The starting design is an antibody Fv modelled against a tyrosine decarboxylase from flowering plants (Mesangiospermae).

Target: MWLVLRCYGIQGLRDHIRSHVRMAEAFEKMVKADERFKVVTDRKFALVCFRLRSQDKFGGADKQAANRLNRRLLEEVNAATSGPYMSSATVGGMFILRCAIGSTLTEEHHVSDAWKVVQDQATIILRNN

Starting design: VH: EVQLLESGGGLEQPGGSLRLSCVVSGFTFSDRNMNWVRQAPGKGLEWVAIINYDGDKKYHADSVKGRFTISRDDSKNTLFLQMNNLRAEDTAVYYCTTATPSDVNLRIEFWGQGTLVTVSS VL: DIVMTQSPLSLPVSPGEPASISCRSTQSLRSLRLNNLDWYLQKPGQSPQLLIYLASDRASGVPDRFSGSGSGTYFTLKISRVEAEDFGVYYCVQSLTALLTFGQGTKLEIK

Here is the predicted structure of the unmutated complex.
């Protein structure tokens, strides 16, 4: 009995991790498909790091402006009732968004719905700013 | 209430100089990109210059490059346009304008009433 | 250099009728899913005022009879029913870069 529960629990954990990695791969693919966003680092397990691109209207990077946009996006997405909960990091002066796919919700349409919320908030921010 | 008040326009001879000022109130000046836009009598609008909110990026239209210099003094909420080596073609109403604080779109949000510069011998 | 060309340059219209103004650019104004084209109205004796931004978004206080559309290099401003306060000169402006470029203007005038 104990050995069976241990073996079953180990396989259940592996299947759970594989499912989250597949959902993170789907999420990363959706991020890459939207030209407004950039994946910042290679995806590791169920973590996707990305940011909303800034337009360089002045012929040089404006990190403060880009950071303000991404900070605003994080706040709006995390405030949304159906959006993914995201965290942030600062890498080389750049504010980036981190999405960890670690939900008990295992279906790919939940990932797609979460990404839709991110996209909708980005549209609002970019057009109303 | 947003207000942009231009001053310093007037009559000048070709080759002369003028300095336009624009005092701003009703919003946070230090987070705004600022423009000068001009309109010759009976003509359309022409962009003249832009300065970003930090003041470290300045661009001028080819027609005024080397002769006009945009600047700002955030401690006084004031935008400037130094106009040197004036030409008859510089005759226009000069508008002080603000862009939105957005880095996504540099649309002009507010316009002053304008100050007339006349360059005539 | 991005050149902006408006058509028509003069548009006589009776109040209550629709109006349509077009604007073309020599290069695409589309960047990151945004169309960097804005519309301004200069009423007689007044400074210009923002009407439409990012091709289709109405500025604060602009009535819904004004609509903007278009993408890339061709854009249209429509007024569903012209009111007396709508007469003046309309300008399209590319804002793809900091170096703004205005169209020649379209004078909307009473027929």
């Amino acid at each position: 009995m104990w050995l069976v529960l241990r073996c079953y629990g180990i396989q259940g954990l592996r299947d759970h991790i594989r499912s989250h990695v597949r959902m993170a791969e789907a999420f990363e693919k959706m991020v890459k498909a939207d030209e407004r966003f950039k994946v910042v680092t290679d995806r590791k397990f169920a973590l996707v790091c990305f940011r909303l691109r800034s337009q360089d209207k002045f012929g040089g990077a404006d990190k403060q402006a880009a950071n303000r946009l991404n900070r605003r996006l994080l706040e709006e997405v995390n405030a949304a009732t159906s959006g993914p909960y995201m965290s942030s990091a600062t890498v080389g002066g750049m504010f980036i968004l981190r999405c960890a796919i670690g939900s008990t919700l295992t279906e790919e349409h939940h990932v797609s719905d979460a990404w839709k919320v991110v996209q909708d908030q980005a549209t609002i921010i970019l057009r109303n700013n | 209430e947003v207000q942009l008040l231009e001053s310093g326009g007037g009559l000048e001879q070709p080759g002369g100089s003028l300095r336009l000022s624009c005092v701003v109130s009703g919003f946070t000046f230090s987070d705004r990109n600022m423009n000068w836009v001009r309109q010759a009598p009976g003509k359309g609008l022409e962009w003249v210059a832009i300065i970003n909110y930090d003041g470290d990026k300045k661009y001028h239209a080819d027609s005024v490059k080397g002769r006009f210099t945009i600047s700002r003094d955030d401690s006084k909420n004031t935008l400037f346009l130094q106009m040197n080596n004036l030409r008859a073609e510089d005759t226009a109403v000069y508008y002080c304008t603000t862009a939105t604080p957005s880095d996504v779109n540099l649309r002009i949000e507010f316009w002053g009433q304008g100050t007339l510069v006349t360059v005539s011998s | 250099d991005i050149v902006m060309t408006q058509s028509p340059l003069s548009l006589p219209v009776s109040p209550g009728e629709p109006a349509s103004i077009s604007c073309r650019s020599t290069q695409s104004l589309r960047s990151l899913r945004l169309n960097n084209l804005d519309w301004y109205l200069q009423k007689p004796g007044q400074s210009p005022q923002l009407l439409i931004y990012l091709a289709s978004d109405r500025a604060s206080g602009v009535p819904d009879r004004f609509s903007g559309s278009g993408s890339g290099t061709y854009f249209t401003l429509k007024i569903s029913r012209v009111e007396a306060e709508d007469f003046g000169v309309y300008y399209c402006v590319q804002s793809l870069t900091a170096l703004l470029t205005f169209g020649q203007g379209t004078k909307l005038e009473i027929k």

Structures and binding changes alike come from a model's predictions for each variant, and none is measured. H: and L: mark the binder's heavy and light chains, while residues without a prefix are the target's. Numbering is sequential along each chain and follows no antibody scheme.

The Fv sits over the target loop containing Q55, K57 and F58. All three heavy-chain CDRs close around F58, and CDR-L3 hydrogen-bonds to K57. CDR-L1 reaches D34, E35 and R36, while salt bridges join H:D103 to R68 and L:D57 to R127. This is the initial working design, against which candidates are compared until one replaces it.

The H:V104->L change is predicted to make little difference. In CDR-H3, the valine hydrogen-bonds to Q55 and K57 through its backbone and lies against L69 and L126. Leucine keeps K57 and L69 but trades the others for contact with S54, apparently an even exchange between similar hydrophobic residues. The valine stays.

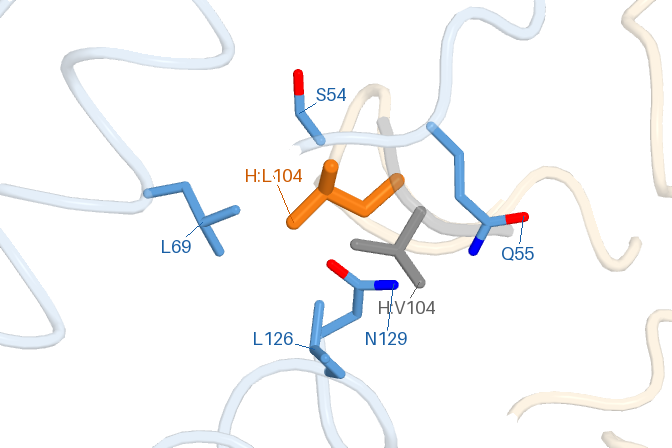
H:V104->L near S54, Q55, L69, L126 and N129, with the old side chain gray, the new one orange and target residues blue. In every panel, a dashed line is a polar contact in that particular model; only those that persist from model to model count as bonds in the text.

L:L32->K, when placed in the working design, shifts predicted binding unfavorably. This CDR-L1 leucine nestles against R36, R53 and Q55. The model cannot place the candidate reliably, so its contacts are unknown, but a positive charge beside two arginines is a plausible cause. The substitution is dropped.

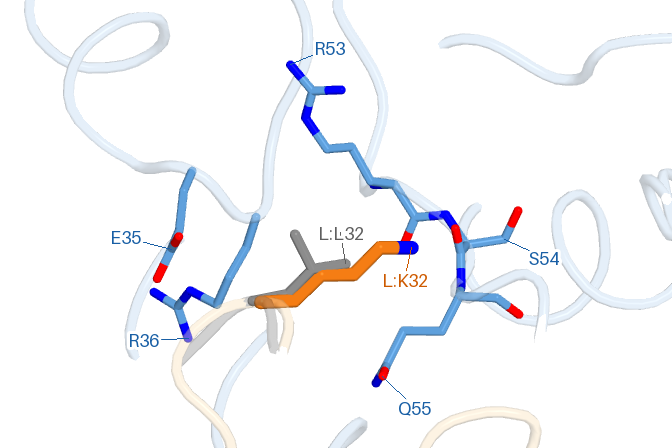
L:L32->K laid onto the earlier design's pose, with E35, R36, R53, S54 and Q55.

If you make L:L54->M, predicted binding goes down. The leucine, in CDR-L2, rests on R127 and hydrogen-bonds to it through the backbone. The more flexible methionine loses that hold and only grazes Q55 and L126. A new hydrogen bond from L:Y53 to N128 apparently fails to compensate, and the leucine is kept.

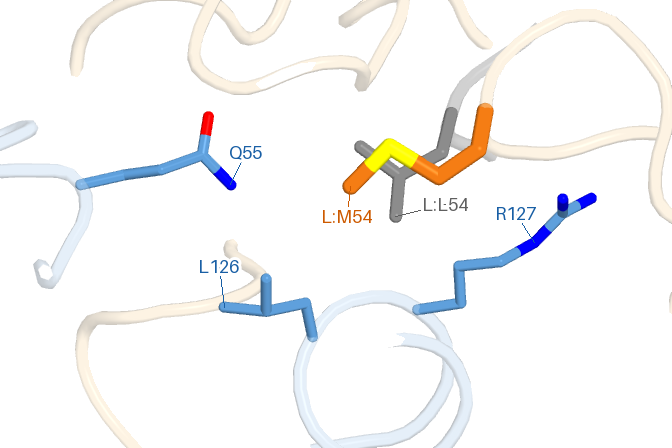
L:L54->M with Q55, L126 and R127.

The H:N33->Y/L:L34->E change is expected to hurt badly. H:N33, in CDR-H1, lines the site for F58, while L:L34, in CDR-L1, brushes Q55, L126 and R127. The candidate has no dependable pose. Tyrosine may crowd F58, or glutamate may sit poorly beside the nonpolar L126, but the effects cannot be separated. Neither is kept.

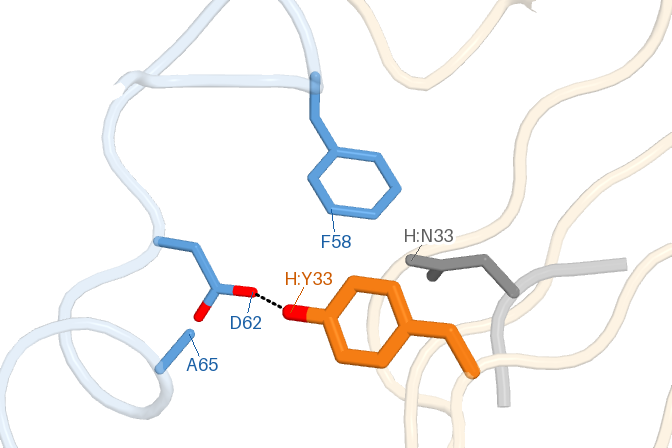
H:N33->Y with F58, D62 and A65.

H:F29->L/H:R32->H leaves modelled binding about where it was. Both positions are in CDR-H1, yet neither makes lasting contact with the target before or after. That probably explains why losing a ring at one and a charge at the other matters so little. The working design is unchanged.

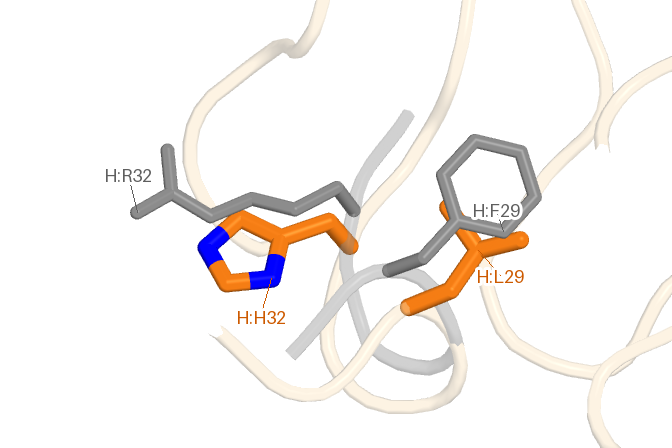
H:F29->L/H:R32->H, with no target residue close enough to be drawn.

With H:L106->F, predicted binding falls. Both side chains lie against K57 and F58 from CDR-H3, so the differences appear elsewhere. H:S102 gains a hydrogen bond to the N129 backbone and L:L32 reaches L126, but hydrogen bonds disappear between L:R33 and E35, and from L:N36 and L:S95 to K57. The larger ring may nudge the target loop away from the light chain. Leucine stays.

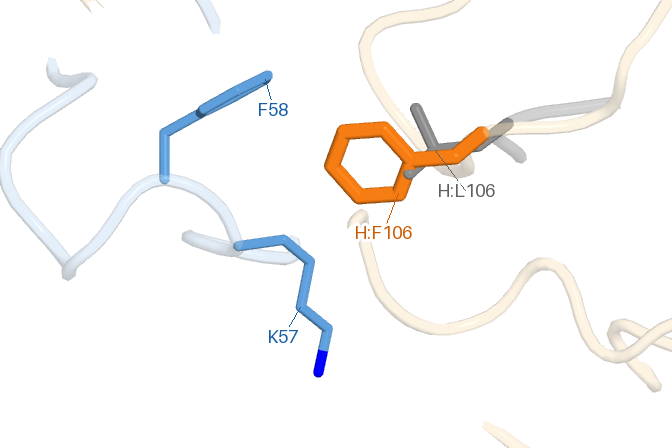
H:L106->F with K57 and F58.

The L:S95->R change seems to help in the model. This CDR-L3 position hydrogen-bonds to K57 through its backbone, and arginine preserves the bond while bringing a like charge near the lysine. That alone would not suggest a gain. H:N105 newly settles against N129, which may reflect a better seating of CDR-H3, though the contacts explain the result only partly. This candidate becomes the working design.

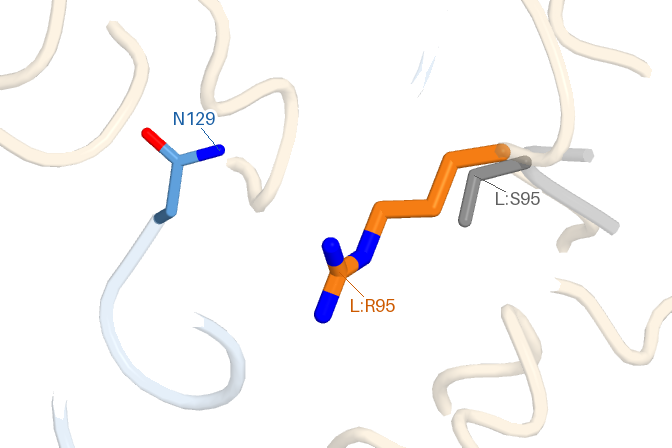
L:S95->R with N129.

L:N36->D, placed in the new working design, has little effect on predicted binding. The CDR-L1 asparagine now hydrogen-bonds to Q55 and K57. Aspartate keeps the Q55 bond and forms a salt bridge with K57. An ion pair looks attractive, but the cost of stripping water from a charged group may cancel its advantage over an existing hydrogen bond. Asparagine is retained.

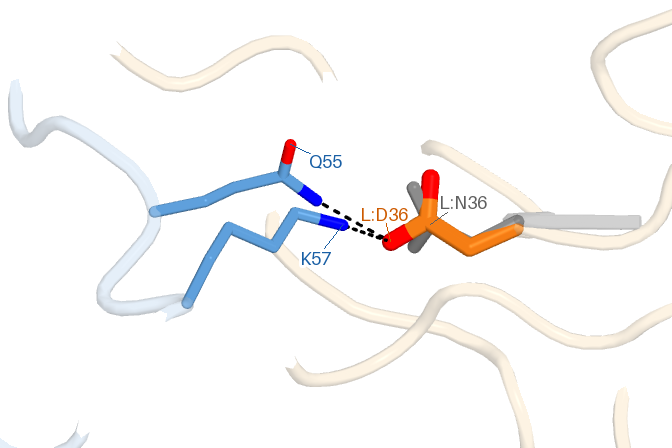
L:N36->D with Q55 and K57.

If you make H:N33->K/H:Y53->H, computed binding drops. Lysine touches F58 as asparagine did. In CDR-H2, however, H:Y53 hydrogen-bonds to R68 in the working design, and the shorter histidine makes no sustained contact. H:S102 picks up contact with N129, including a hydrogen bond to its backbone. Losing R68 is a reasonable suspect, although the lysine could also be responsible. Both are set aside.

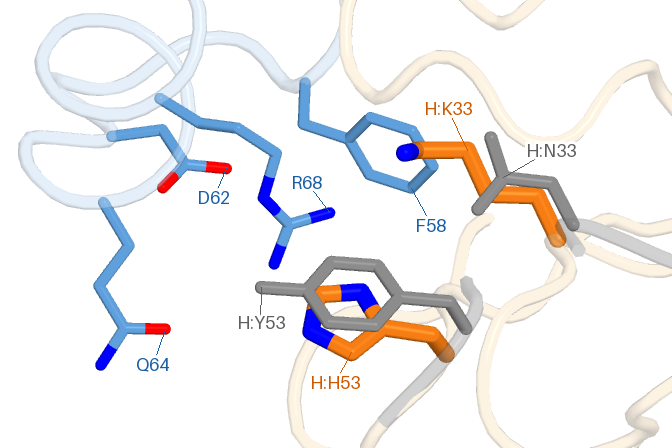
H:N33->K/H:Y53->H with F58, D62, Q64 and R68.

The H:K57->T/L:L34->N change is predicted to hurt severely. H:K57, in CDR-H2, lies against F58, and L:L34 by now rests on L126 and R127. No trustworthy pose emerges. Threonine is much shorter than lysine and asparagine is more polar than leucine, so either could give up nonpolar contact. Neither is tested alone, and neither is carried forward.

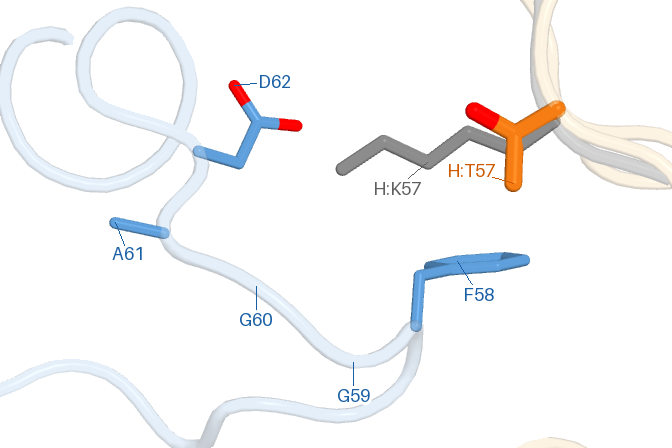
H:K57->T laid onto the earlier design's pose, with F58, G59, G60, A61 and D62.

H:D103->N leaves predicted binding roughly unchanged. The CDR-H3 aspartate sits on A65 and forms a salt bridge with R68, whereas asparagine only skims those residues and F58. The salt bridge therefore seems to contribute little overall, a reminder that a visible ion pair need not be essential. The aspartate remains.

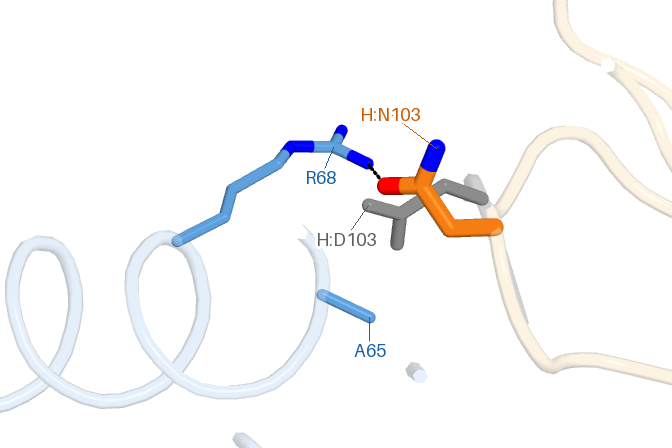
H:D103->N with A65 and R68.

Make H:N105->D/L:D57->R, and modelled binding falls sharply. H:N105 in CDR-H3 rests against N129, and L:D57 in CDR-L2 pairs with R127. The candidate cannot be positioned with confidence. Reversing the charge opposite R127 would turn attraction into repulsion, which is a likely cause, but the new aspartate may contribute too. The working design stands.

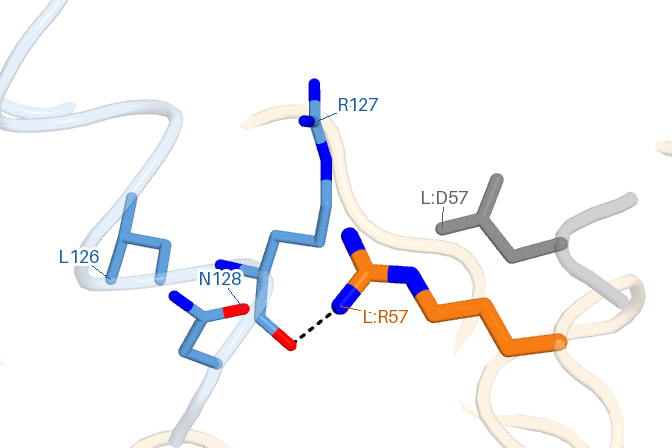
L:D57->R with L126, R127 and N128.

The H:N33->H/L:L99->K change is predicted to help. Histidine keeps the contact with F58, and its compact ring may suit the phenyl ring better than an amide does. Position L:99, in CDR-L3, stays clear of the target as either leucine or lysine, though it could influence the loop's shape. Neither substitution can be credited alone, and both enter the working design.

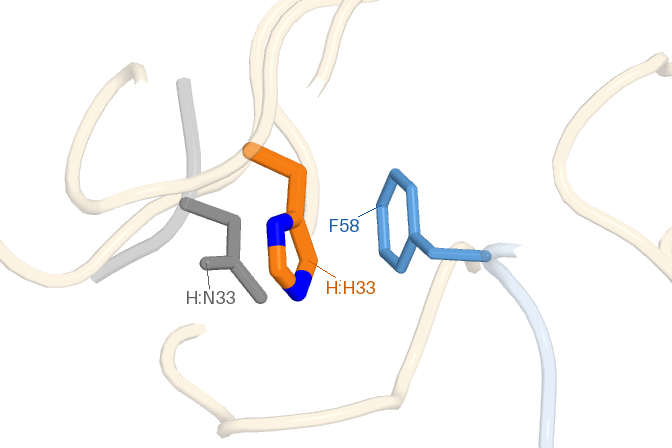
H:N33->H with F58.

H:V104->L/L:N36->D, placed in this updated design, leaves expected binding much as it was. The valine now touches N129, and leucine touches K57 instead. Aspartate replaces the asparagine's hydrogen bond to K57 with a salt bridge and adds a hydrogen bond to Q55. Each substitution was about neutral alone, and combining them reveals no hidden benefit, so neither is adopted.

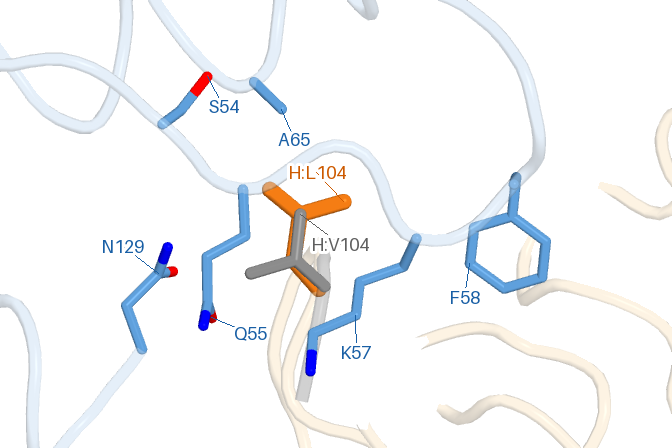
H:V104->L with S54, Q55, K57, F58, A65 and N129.

If you make L:T97->V, predicted binding essentially stays put. Threonine and valine are similar in shape, and from this CDR-L3 position each has only a glancing contact with K57. The hydroxyl appears to do little at the interface, and the threonine is left in place.

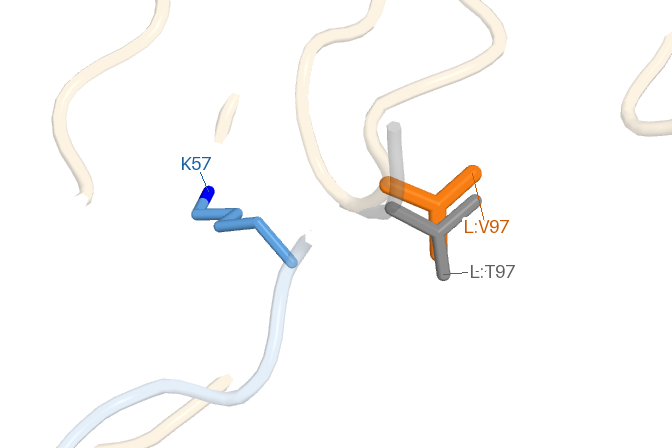
L:T97->V with K57.

The best design overall carries H:N33->H/L:S95->R/L:L99->K. It is predicted to bind far better than the starting design, although confidence in its interface is only moderate.

Final design: VH: EVQLLESGGGLEQPGGSLRLSCVVSGFTFSDRHMNWVRQAPGKGLEWVAIINYDGDKKYHADSVKGRFTISRDDSKNTLFLQMNNLRAEDTAVYYCTTATPSDVNLRIEFWGQGTLVTVSS VL: DIVMTQSPLSLPVSPGEPASISCRSTQSLRSLRLNNLDWYLQKPGQSPQLLIYLASDRASGVPDRFSGSGSGTYFTLKISRVEAEDFGVYYCVQRLTAKLTFGQGTKLEIK

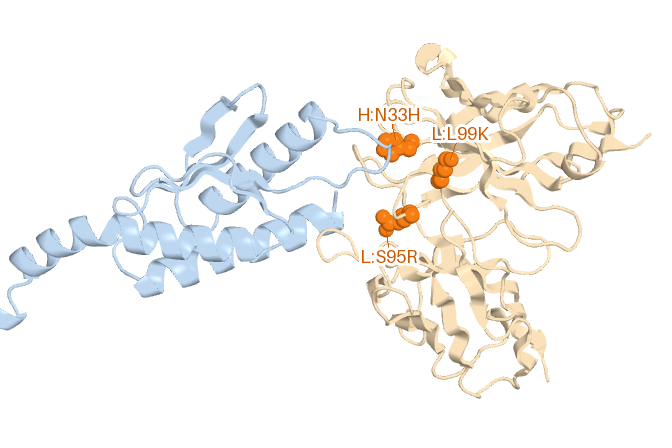
The whole final complex, with the target pale blue, the binder pale orange and the side chains that differ from the start as orange spheres.

The predictions favor a binder that encloses F58 and holds K57 with hydrogen bonds. Around F58 sit H:H33, H:I50, H:N52, H:K57, H:Y59, H:L106 and L:A98, and leucine is preferred to the bulkier phenylalanine at H:106. K57 is held by L:N36 and the backbone of L:R95, L:L96 and L:A98. Arginine is favored over serine at L:95 despite its charge, while H:H33 and L:K99 are supported only as a pair.

On the flanks, the predictions favor leucine at L:32, against R36 and R53, and at L:54, against R127. The evidence is less direct for keeping leucine at L:34 beside L126, an acid at L:57 opposite R127 and tyrosine at H:53 reaching R68, since these were changed only alongside other positions. The conservative swaps at H:103, H:104, L:36 and L:97 are tolerated without clear gain. The changes to avoid are those that put positive charge against the target's arginines, make the contacting light-chain leucines polar, or add bulk at H:106 beside K57 and F58.